# Mutating an antibody Fv against holo-[acyl-carrier-protein] synthase

The starting Fv meets its target, a clostridial holo-[acyl-carrier-protein] synthase, on a mostly helical surface. All structures and changes in binding here are computed predictions, not measurements.

Target: MIIGVGVDTVEISRIEQSIQIEHFIHSVFTEGEIKNEHGNRAEYYATRFACKEAVFKALNRKLDFRTIETLNHEDGSPYVVNRYDVKNILISITTEAGLATAFCVIEN

Starting Fv: VH: EVQLQESGPSLVKPSQTLSLTCSVTGVSIIHLSQNWIRKFPGNKFEYMGYIDHRGYVSYNPSLKSRISFTRDTSKNQFYLKLNSVTTEDTATYYCAISTAAIWGAGTTVTVSS VL: DVVMTQSPVSLPVSLGDQASISCRSSQSLVDSNGDIDLHWFLQKPGQSPKLLIYKVSILNSGVPDRFSGSGSGTDFTFKISRVEAEDLGVYFCFQSTHEPGTFGGGTKLEIK

Computed backbone of the complex, before any changes:
């Protein structure tokens, strides 16, 4: 049963500005997400920021936004580390036209 | 280059409201925290509180009944209001972003009759 | 509020000396995620504070590696391996683990 959904879109150019502040990276993203960095740097962090927003909205709970962690399986597909009392957290991400979008579905 | 600049009055009378603006260039504030800090005569800092990237506001409890923070992300600015000031509010006021990672130049505000 | 106690208040040095500054908190700065939000700033006369070290030991961008930070729980140390003239000023620790964030009283690093 779907019990939550969330979506977020992030402007990549704004994240590109913010990641030049190294403190921002270490304050917002998990060590796992930083270690998982790949591809275009600004696009990568924009997708992970969008994932944090989408998951936060979908869970709709009092939780620390910064601890929400999205990594990749060996096949390259994204996943959210499930630290929450729910059966499934499903995530999809895309980038297009200077935007990063993340969509999250919570199943119980 | 990221720059922050405080603006507002340098002299405020007791019982009035102190209003300050922080203008930010070189980075969008929308995904960063916005912070206010003041330094009293005698070199003591007080962290006044913050607005997080989602717009949630947290105030230092010592100021909670008198203080408000707002922001305008379209102007890349954020604001401090401190009501009912006394001479004990005389300080240098700093704006900052990203949990005090980058500070403005500071503005000295004197509360005096 | 978490009380942050810095020592010494004043630290006279000769150029090239090592310098060590202590910061102690009235309660543990380790949060429920295991993170420690303890930071170090330098304020030179007539300037705004500059972030040197965040999260105990991470050097901010552009900060020389002669600066270091360490500690855990309630006891934290900031060190300069070889003091240079540009290092003179007042050093502050700051914790943001507990609300409200709180600063130490400062340590003035000055020439003997």
């Amino acid at each position: 049963m779907i019990i939550g959904v969330g979506v977020d879109t992030v402007e990549i150019s704004r994240i590109e500005q913010s990641i030049q502040i190294e403190h921002f990276i270490h304050s917002v993203f998990t060590e796992g997400e930083i270690k998982n960095e790949h591809g275009n740097r600004a696009e990568y962090y924009a997708t992970r920021f969008a994932c944090k927003e989408a998951v936060f909205k979908a869970l709709n709970r009092k939780l620390d936004f910064r601890t929400i962690e999205t990594l990749n399986h060996e096949d390259g597909s994204p996943y959210v580390v499930n630290r929450y009392d729910v059966k499934n957290i499903l995530i999809s991400i895309t980038t297009e036209a200077g935007l990063a979008t993340a969509f999250c579905v919570i199943e119980n | 280059e990221v720059q922050l600049q405080e603006s507002g009055p340098s002299l405020v009378k007791p019982s009035q409201t102190l209003s300050l603006t922080c203008s930010v260039t070189g980075v969008s504030i929308i995904h960063l925290s916005q912070n206010w800090i003041r330094k009293f005569p005698g070199n003591k800092f007080e962290y006044m509180g913050y607005i997080d990237h989602r717009g949630y506001v947290s105030y230092n409890p010592s100021l909670k009944s008198r203080i408000s923070f707002t922001r305008d992300t379209s102007k890349n600015q954020f604001y401090l209001k401190l009501n009912s000031v006394t001479t004990e509010d005389t300080a240098t006021y700093y704006c900052a972003i990203s949990t005090a990672a980058i500070w403005g130049a500071g503005t000295t505000v004197t509360v005096s009759s | 509020d978490v009380v942050m106690t810095q020592s010494p208040v004043s630290l006279p040095v000769s150029l090239g000396d090592q310098a060590s500054i202590s910061c102690r908190s009235s309660q543990s700065l380790v949060d429920s995620n295991g993170d420690i939000d303890l930071h170090w700033f330098l304020q030179k006369p007539g300037q705004s504070p500059k972030l040197l070290i965040y999260k105990v030991s991470i050097l901010n961008s552009g900060v020389p590696d002669r600066f270091s930070g360490s500690g855990s729980g309630t006891d934290f140390t900031f060190k300069i391996s070889r003091v240079e003239a540009e290092d003179l000023g007042v050093y502050f620790c700051f914790q943001s683990t507990h609300e409200p964030g709180t600063f130490g009283g400062g340590t003035k690093l000055e020439i003997k």

Numbering runs sequentially along each chain. VH Val27, Ser28, His31 and Leu32 cover the target's Arg14 to Ser18 stretch, Phe24 and Phe49. VH His53 and Arg54 reach target Phe49, Phe56 and Phe65, with Arg54 salt-bridged to Glu53. VH Ser98 and Ala101 join VL Leu51 and Tyr54 around target His23, while VH Ile102 rests on target Ile21.

Each candidate is built on, and compared with, the baseline, meaning the best design so far.

## VH L32I + VL S61M

VH Leu32 lies against target Phe24, and VL Ser61 grazes target Glu22. With L32I + S61M, predicted binding comes out about equal to the baseline. Ile32 keeps Phe24 and adds target Ser18, while Met61 remains peripheral. Exchanging similar hydrophobic side chains seems tolerated at VH 32, but neither mutation is kept.

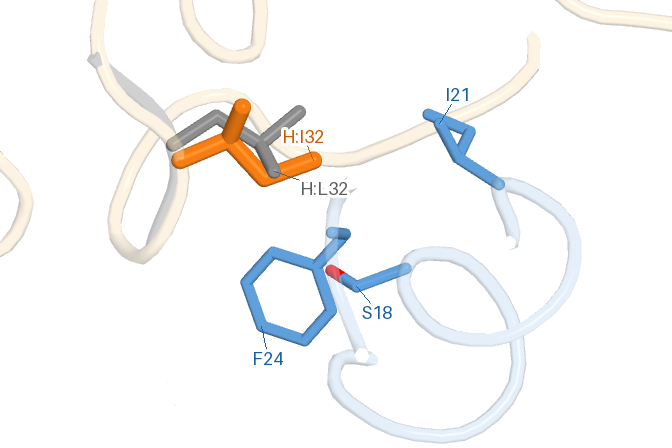
VH L32I beside target Ser18, Ile21 and Phe24, with the old side chain gray, the new one orange and target residues blue. Only one of the repeated predictions is pictured each time, with dashes for its possible hydrogen bonds; the text counts only contacts that most of the models share.

## VH S98D

VH Ser98 hydrogen-bonds to target His23 through backbone and side chain. S98D is predicted to make the Fv bind more tightly than the baseline. Asp98 preserves those bonds, nestles against target His23 and Phe24, and hydrogen-bonds to the Phe24 backbone. A carboxylate is a good acceptor for backbone NH groups near the start of a helix, which may explain the gain. This becomes the baseline.

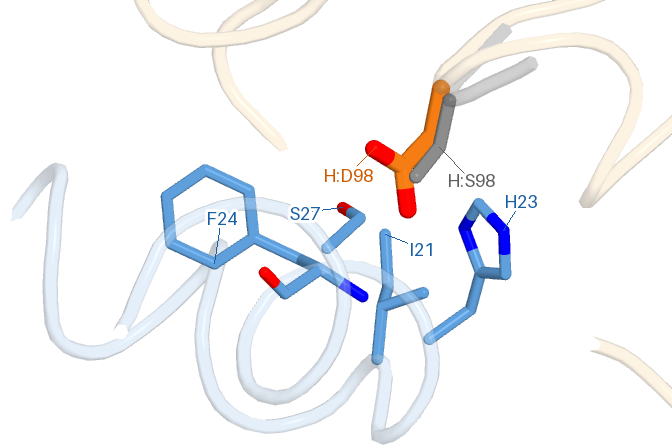
VH S98D with target Ile21, His23, Phe24 and Ser27.

## VH I30V + VL N33D

VH Ile30 only brushes target Arg14, and VL Asn33 hydrogen-bonds to target Asp64. After I30V + N33D, affinity is expected to stay put. VH Val30 and His31 now lean on Arg14, but VL Asp33 trades its hydrogen bond for a like charge near Asp64. The effects may cancel, or both may be small. The baseline stands.

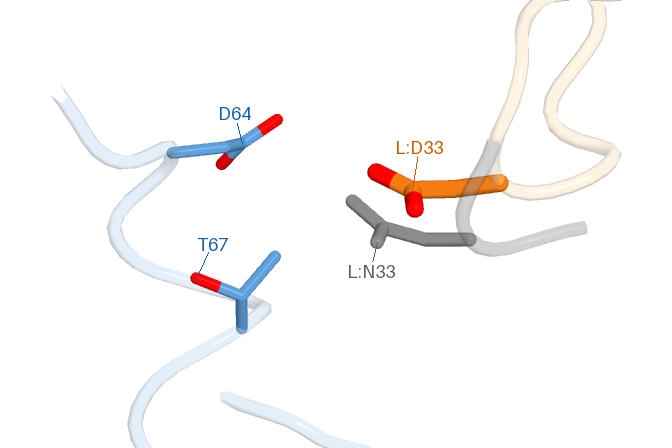
VL N33D with target Asp64 and Thr67.

## VH L32Q + VL Y54H

VH Leu32 contacts target Phe24, and the framework residue VL Tyr54 lies across target His23 and His26. With L32Q + Y54H, modelled binding comes out far weaker than for the baseline. Gln32 keeps Phe24 and hydrogen-bonds to target Ser18, and VL His54 still meets both histidines, so the contacts alone don't explain the drop. A polar amide beside Phe24 or the smaller ring could be responsible. Both are discarded.

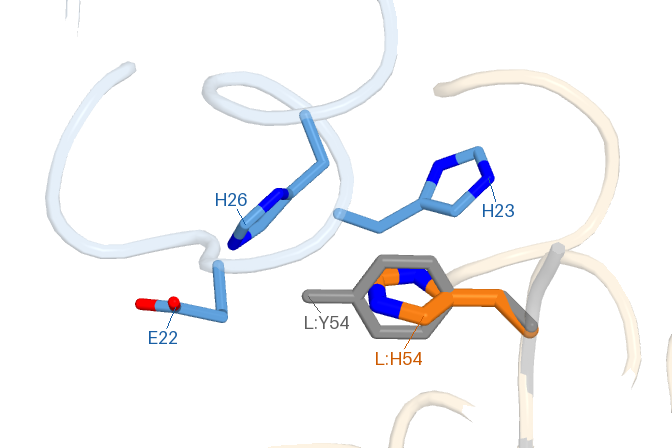
VL Y54H with target Glu22, His23 and His26.

## VH D98F + VL Y54L

VH Asp98 anchors target His23 and Phe24, and VL Tyr54 covers target His23 and His26. D98F + Y54L is predicted to leave the Fv a far weaker binder than the baseline. The model cannot settle on a reliable complex, so there are no new contacts to read. Losing a hydrogen-bonding side chain and an aromatic ring around His23 is a plausible cause. The baseline is unchanged.

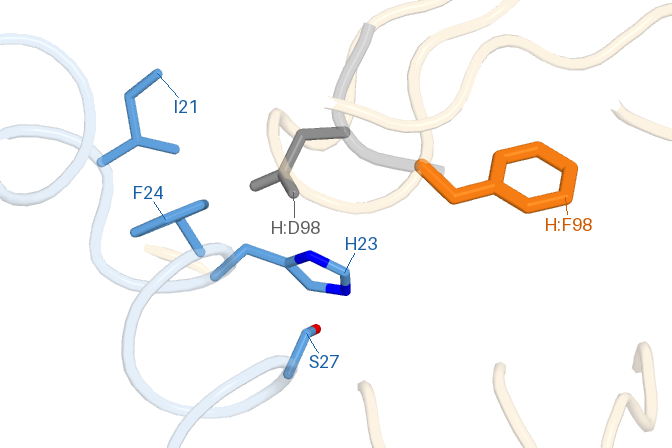
VH D98F with target Ile21, His23, Phe24 and Ser27.

## VH I30V + VH R54H

VH Ile30 skims target Arg14, while VH Arg54 pairs with target Glu53 and touches Phe56. With I30V + R54H, affinity is predicted to increase. VH Val30 and His31 again engage Arg14. VH His54 hydrogen-bonds to Glu53 and fits against it and target Phe56 and Phe65. A compact polar ring may suit this mixed acidic and aromatic patch, though neither mutation is tested alone. Both are carried forward.

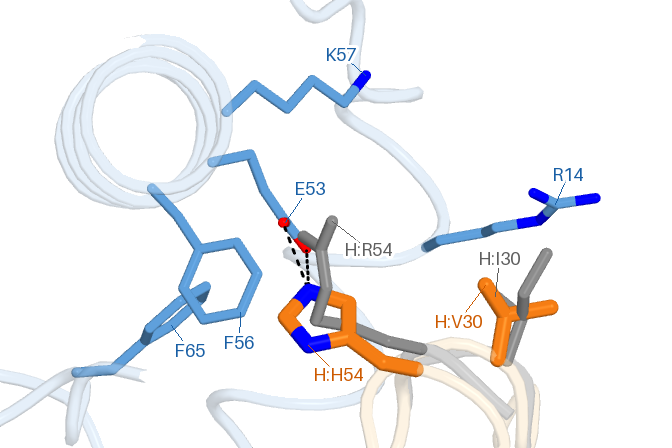
VH R54H and I30V with target Arg14, Glu53, Phe56, Lys57 and Phe65.

## VH I102T + VL S61Y

VH Ile102 sits against target Ile21, and VL Ser61 hardly reaches target Glu22. With I102T + S61Y, computed binding comes out far below the baseline. Tyr61 now rests on Glu22, but Thr102 has no lasting hold on the target. The lost hydrophobic contact is a likely cause, although the bulky tyrosine may contribute. Neither is kept.

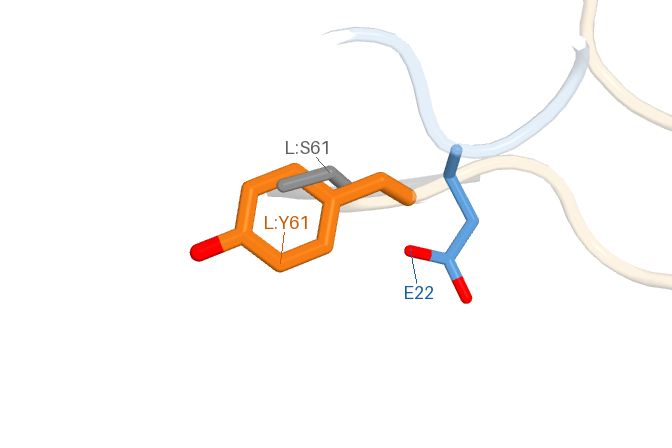
VL S61Y with target Glu22.

## VH S28L + VH Y56R

VH Ser28 touches target Arg14 and makes a backbone hydrogen bond to target Gln17, while VH Tyr56 contacts target Lys62. S28L + Y56R is expected to weaken binding greatly relative to the baseline. Leu28 retains its contacts and also presses on Gln17, but VH Val30 loses Arg14. Arg56 only grazes target Phe56. Leucine may crowd the loop, or arginine may be unwelcome near Lys62. The pair is dropped.

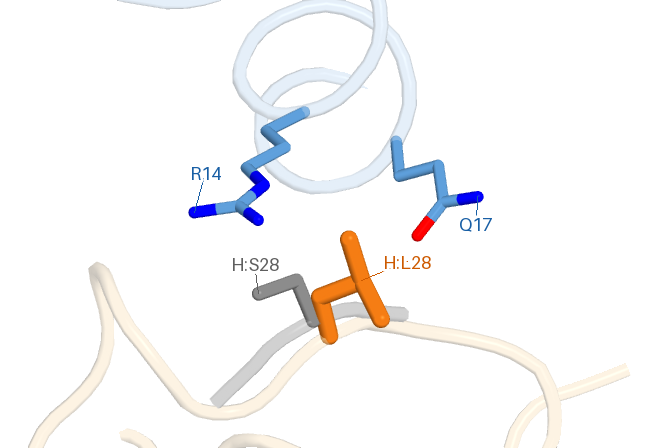
VH S28L with target Arg14 and Gln17.

## VH V27T + VH I97F

VH Val27 rests on target Gln17, and VH Ile97 just reaches target Ile21. After V27T + I97F, predicted affinity falls sharply. Both new residues touch Ile21, Thr27 hydrogen-bonds to the Gln17 backbone, and VH Asp98 gains a bond to target Ser27. These additions don't account for the loss, though the large phenylalanine might strain the base of CDR-H3. The baseline stays.

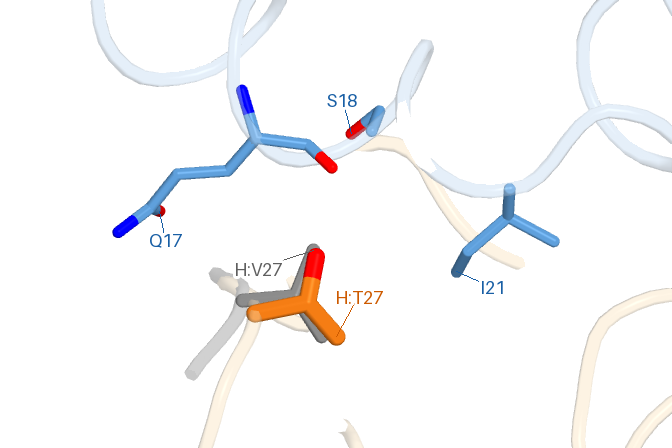
VH V27T with target Gln17, Ser18 and Ile21.

## VH Y56D + VL S32E

VH Tyr56 touches target Lys62, whereas VL Ser32 has no stable partner on the target. With Y56D + S32E, modelled binding comes out level with the baseline. Neither acid makes a persistent contact, and Asp56 forms no salt bridge to Lys62. Both positions seem to contribute little, and the mutations are not retained.

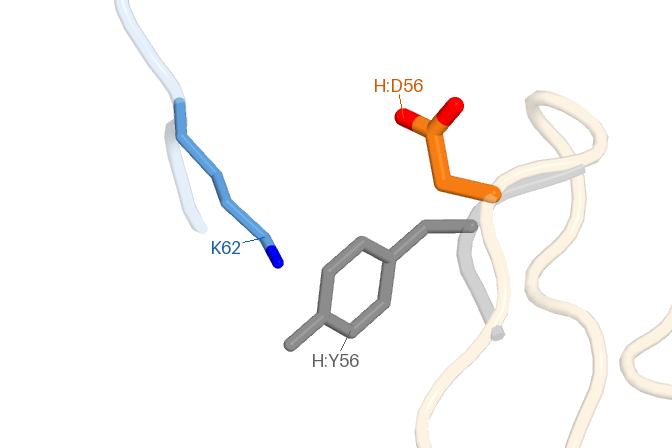
VH Y56D with target Lys62.

## VH A101G + VL I58N

VH Ala101 sits against target His23, and VL Ile58 has no consistent target contact in this baseline. A101G + I58N is predicted to make the Fv a weaker binder. Gly101 scarcely reaches His23, and Asn58 finds no partner. Removing the methyl group may leave a gap and loosen the loop, though I58N could share the blame. Both are set aside.

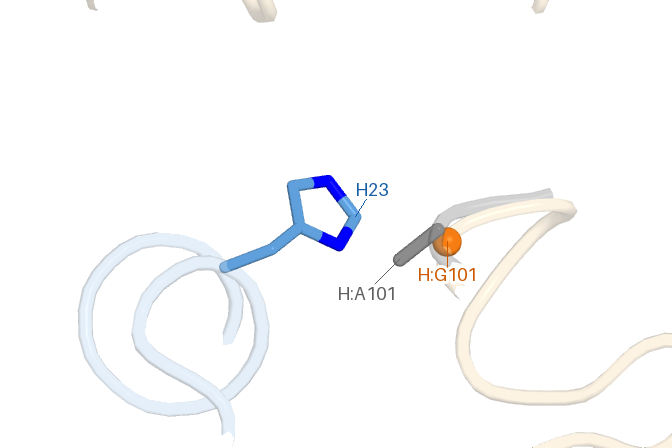
VH A101G with target His23.

## VH Y56N

This candidate changes only VH Tyr56, which contacts target Lys62. With Y56N, affinity is expected to hold steady. Asn56 makes no lasting contact, so the tyrosine's touch on Lys62 appears dispensable. That fits the Y56D result and suggests that the S28L + Y56R loss involved more than removing the ring. The baseline keeps Tyr56.

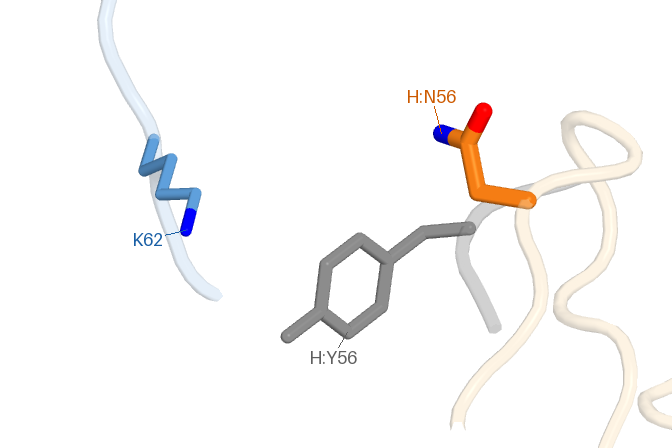
VH Y56N with target Lys62.

## VH H31M + VH L32M

VH His31 contacts target Arg14, Ile15 and Phe49, and VH Leu32 contacts target Phe24. With H31M + L32M, predicted binding roughly matches the baseline. Met31 adds Phe24 and Met32 adds target Ser18 and Ile21, while VH Val30 loses Arg14. This largely hydrophobic patch seems to accept flexible nonpolar side chains without rewarding their extra reach. Neither is adopted.

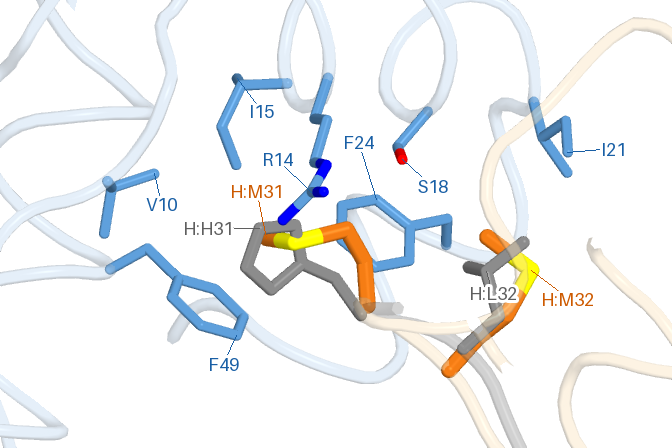
VH H31M and L32M with target Val10, Arg14, Ile15, Ser18, Ile21, Phe24 and Phe49.

## VL D35F + VL L59R

VL Asp35 forms a salt bridge with target Arg66, and VL Leu59 makes no sustained target contact. D35F + L59R is predicted to strengthen binding over the baseline. Phe35 spreads across target Asp64, Arg66 and Thr67, while Arg59 stays unengaged. VL Asn33 also gains target Thr67, and VL Lys55 hydrogen-bonds to target Ser27. A ring may cover this surface better than an acid placed near Asp64, but an indirect role for Arg59 cannot be excluded. Both enter the baseline.

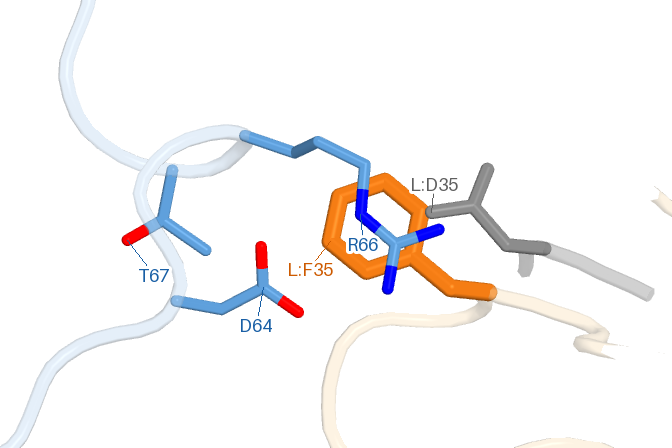
VL D35F with target Asp64, Arg66 and Thr67.

## VH S28R + VL N60L

VH Ser28 lies by target Arg14 and bonds through its backbone to target Gln17, while VL Asn60 has no steady partner. After S28R + N60L, affinity is expected to decrease. Arg28 keeps the backbone bond but brings positive charge next to Arg14. Leu60 reaches target Glu22, and VL Lys55 shifts from target Ser27 to the His26 backbone. Both candidates that enlarge VH Ser28 lose ground, hinting at limited room, although each carries a second mutation. The baseline holds.

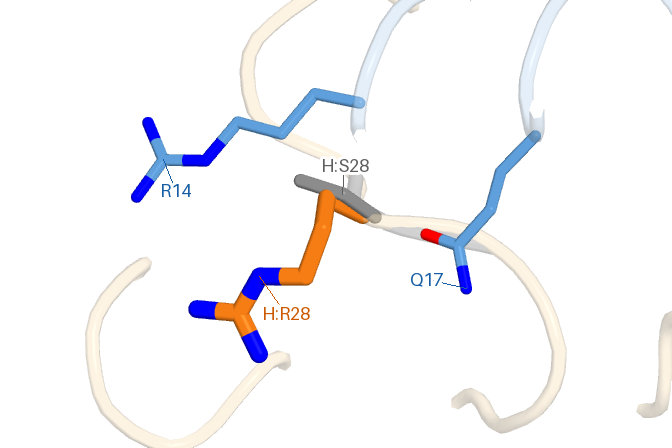
VH S28R with target Arg14 and Gln17.

## VH Y56F + VH D98S

VH Tyr56 now only skirts target Lys62, and VH Asp98 holds target His23 and Phe24. With Y56F + D98S, computed binding comes out weaker than for the baseline. Phe56 has no stable contact. Ser98 still hydrogen-bonds to His23 but gives up the close packing and the Phe24 backbone bond. Since S98D helps on its own, reversing it is the likely cause. Neither is kept.

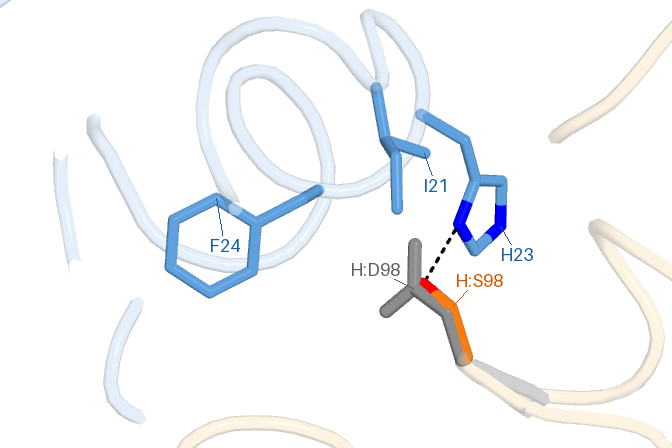
VH D98S with target Ile21, His23 and Phe24.

## The best design and what the target favors

The best design carries VH I30V + R54H + S98D and VL D35F + L59R. It is predicted to bind far better than the starting Fv, with a confidently modelled interface.

Its sequence: VH: EVQLQESGPSLVKPSQTLSLTCSVTGVSIVHLSQNWIRKFPGNKFEYMGYIDHHGYVSYNPSLKSRISFTRDTSKNQFYLKLNSVTTEDTATYYCAIDTAAIWGAGTTVTVSS VL: DVVMTQSPVSLPVSLGDQASISCRSSQSLVDSNGFIDLHWFLQKPGQSPKLLIYKVSIRNSGVPDRFSGSGSGTDFTFKISRVEAEDLGVYFCFQSTHEPGTFGGGTKLEIK

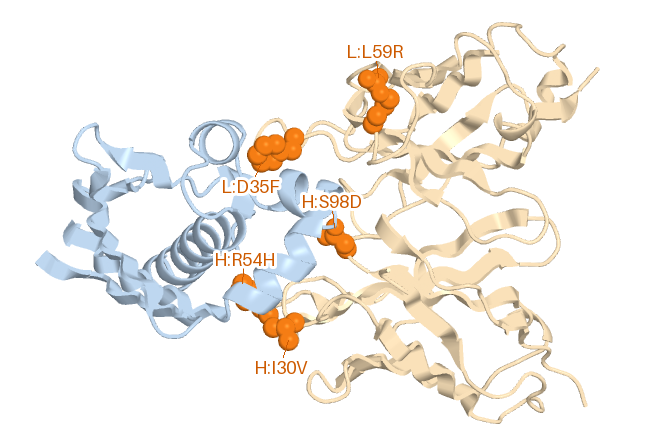
The whole final complex, with the target pale blue, the Fv pale orange and side chains that differ from the start as orange spheres.

The predictions most clearly favor aspartate at VH 98, hydrogen-bonding to target His23 and the Phe24 backbone. Around it they favor keeping VH Ala101 and VL Tyr54 against His23, and hydrophobic VH Ile102 against target Ile21. Target Phe24 appears to suit leucine, isoleucine or methionine at VH 32, and the site by target Arg14 a small VH Ser28 with Val30 nearby.

On evidence from paired mutations, the models also prefer rings to salt bridges at VH 54, where histidine meets target Glu53, Phe56 and Phe65, and at VL 35, where phenylalanine covers target Asp64, Arg66 and Thr67. VH 56 offers little, accepting asparagine or aspartate with no predicted gain.

The predictions argue against trimming the side chains around target His23, making hydrophobic contact residues polar, adding bulk at VH 28, 97 or 98, and placing positive charge beside target Arg14. Most of those warnings also come from pairs, so treat them as leads. Extra contacts alone do not guarantee better predicted binding.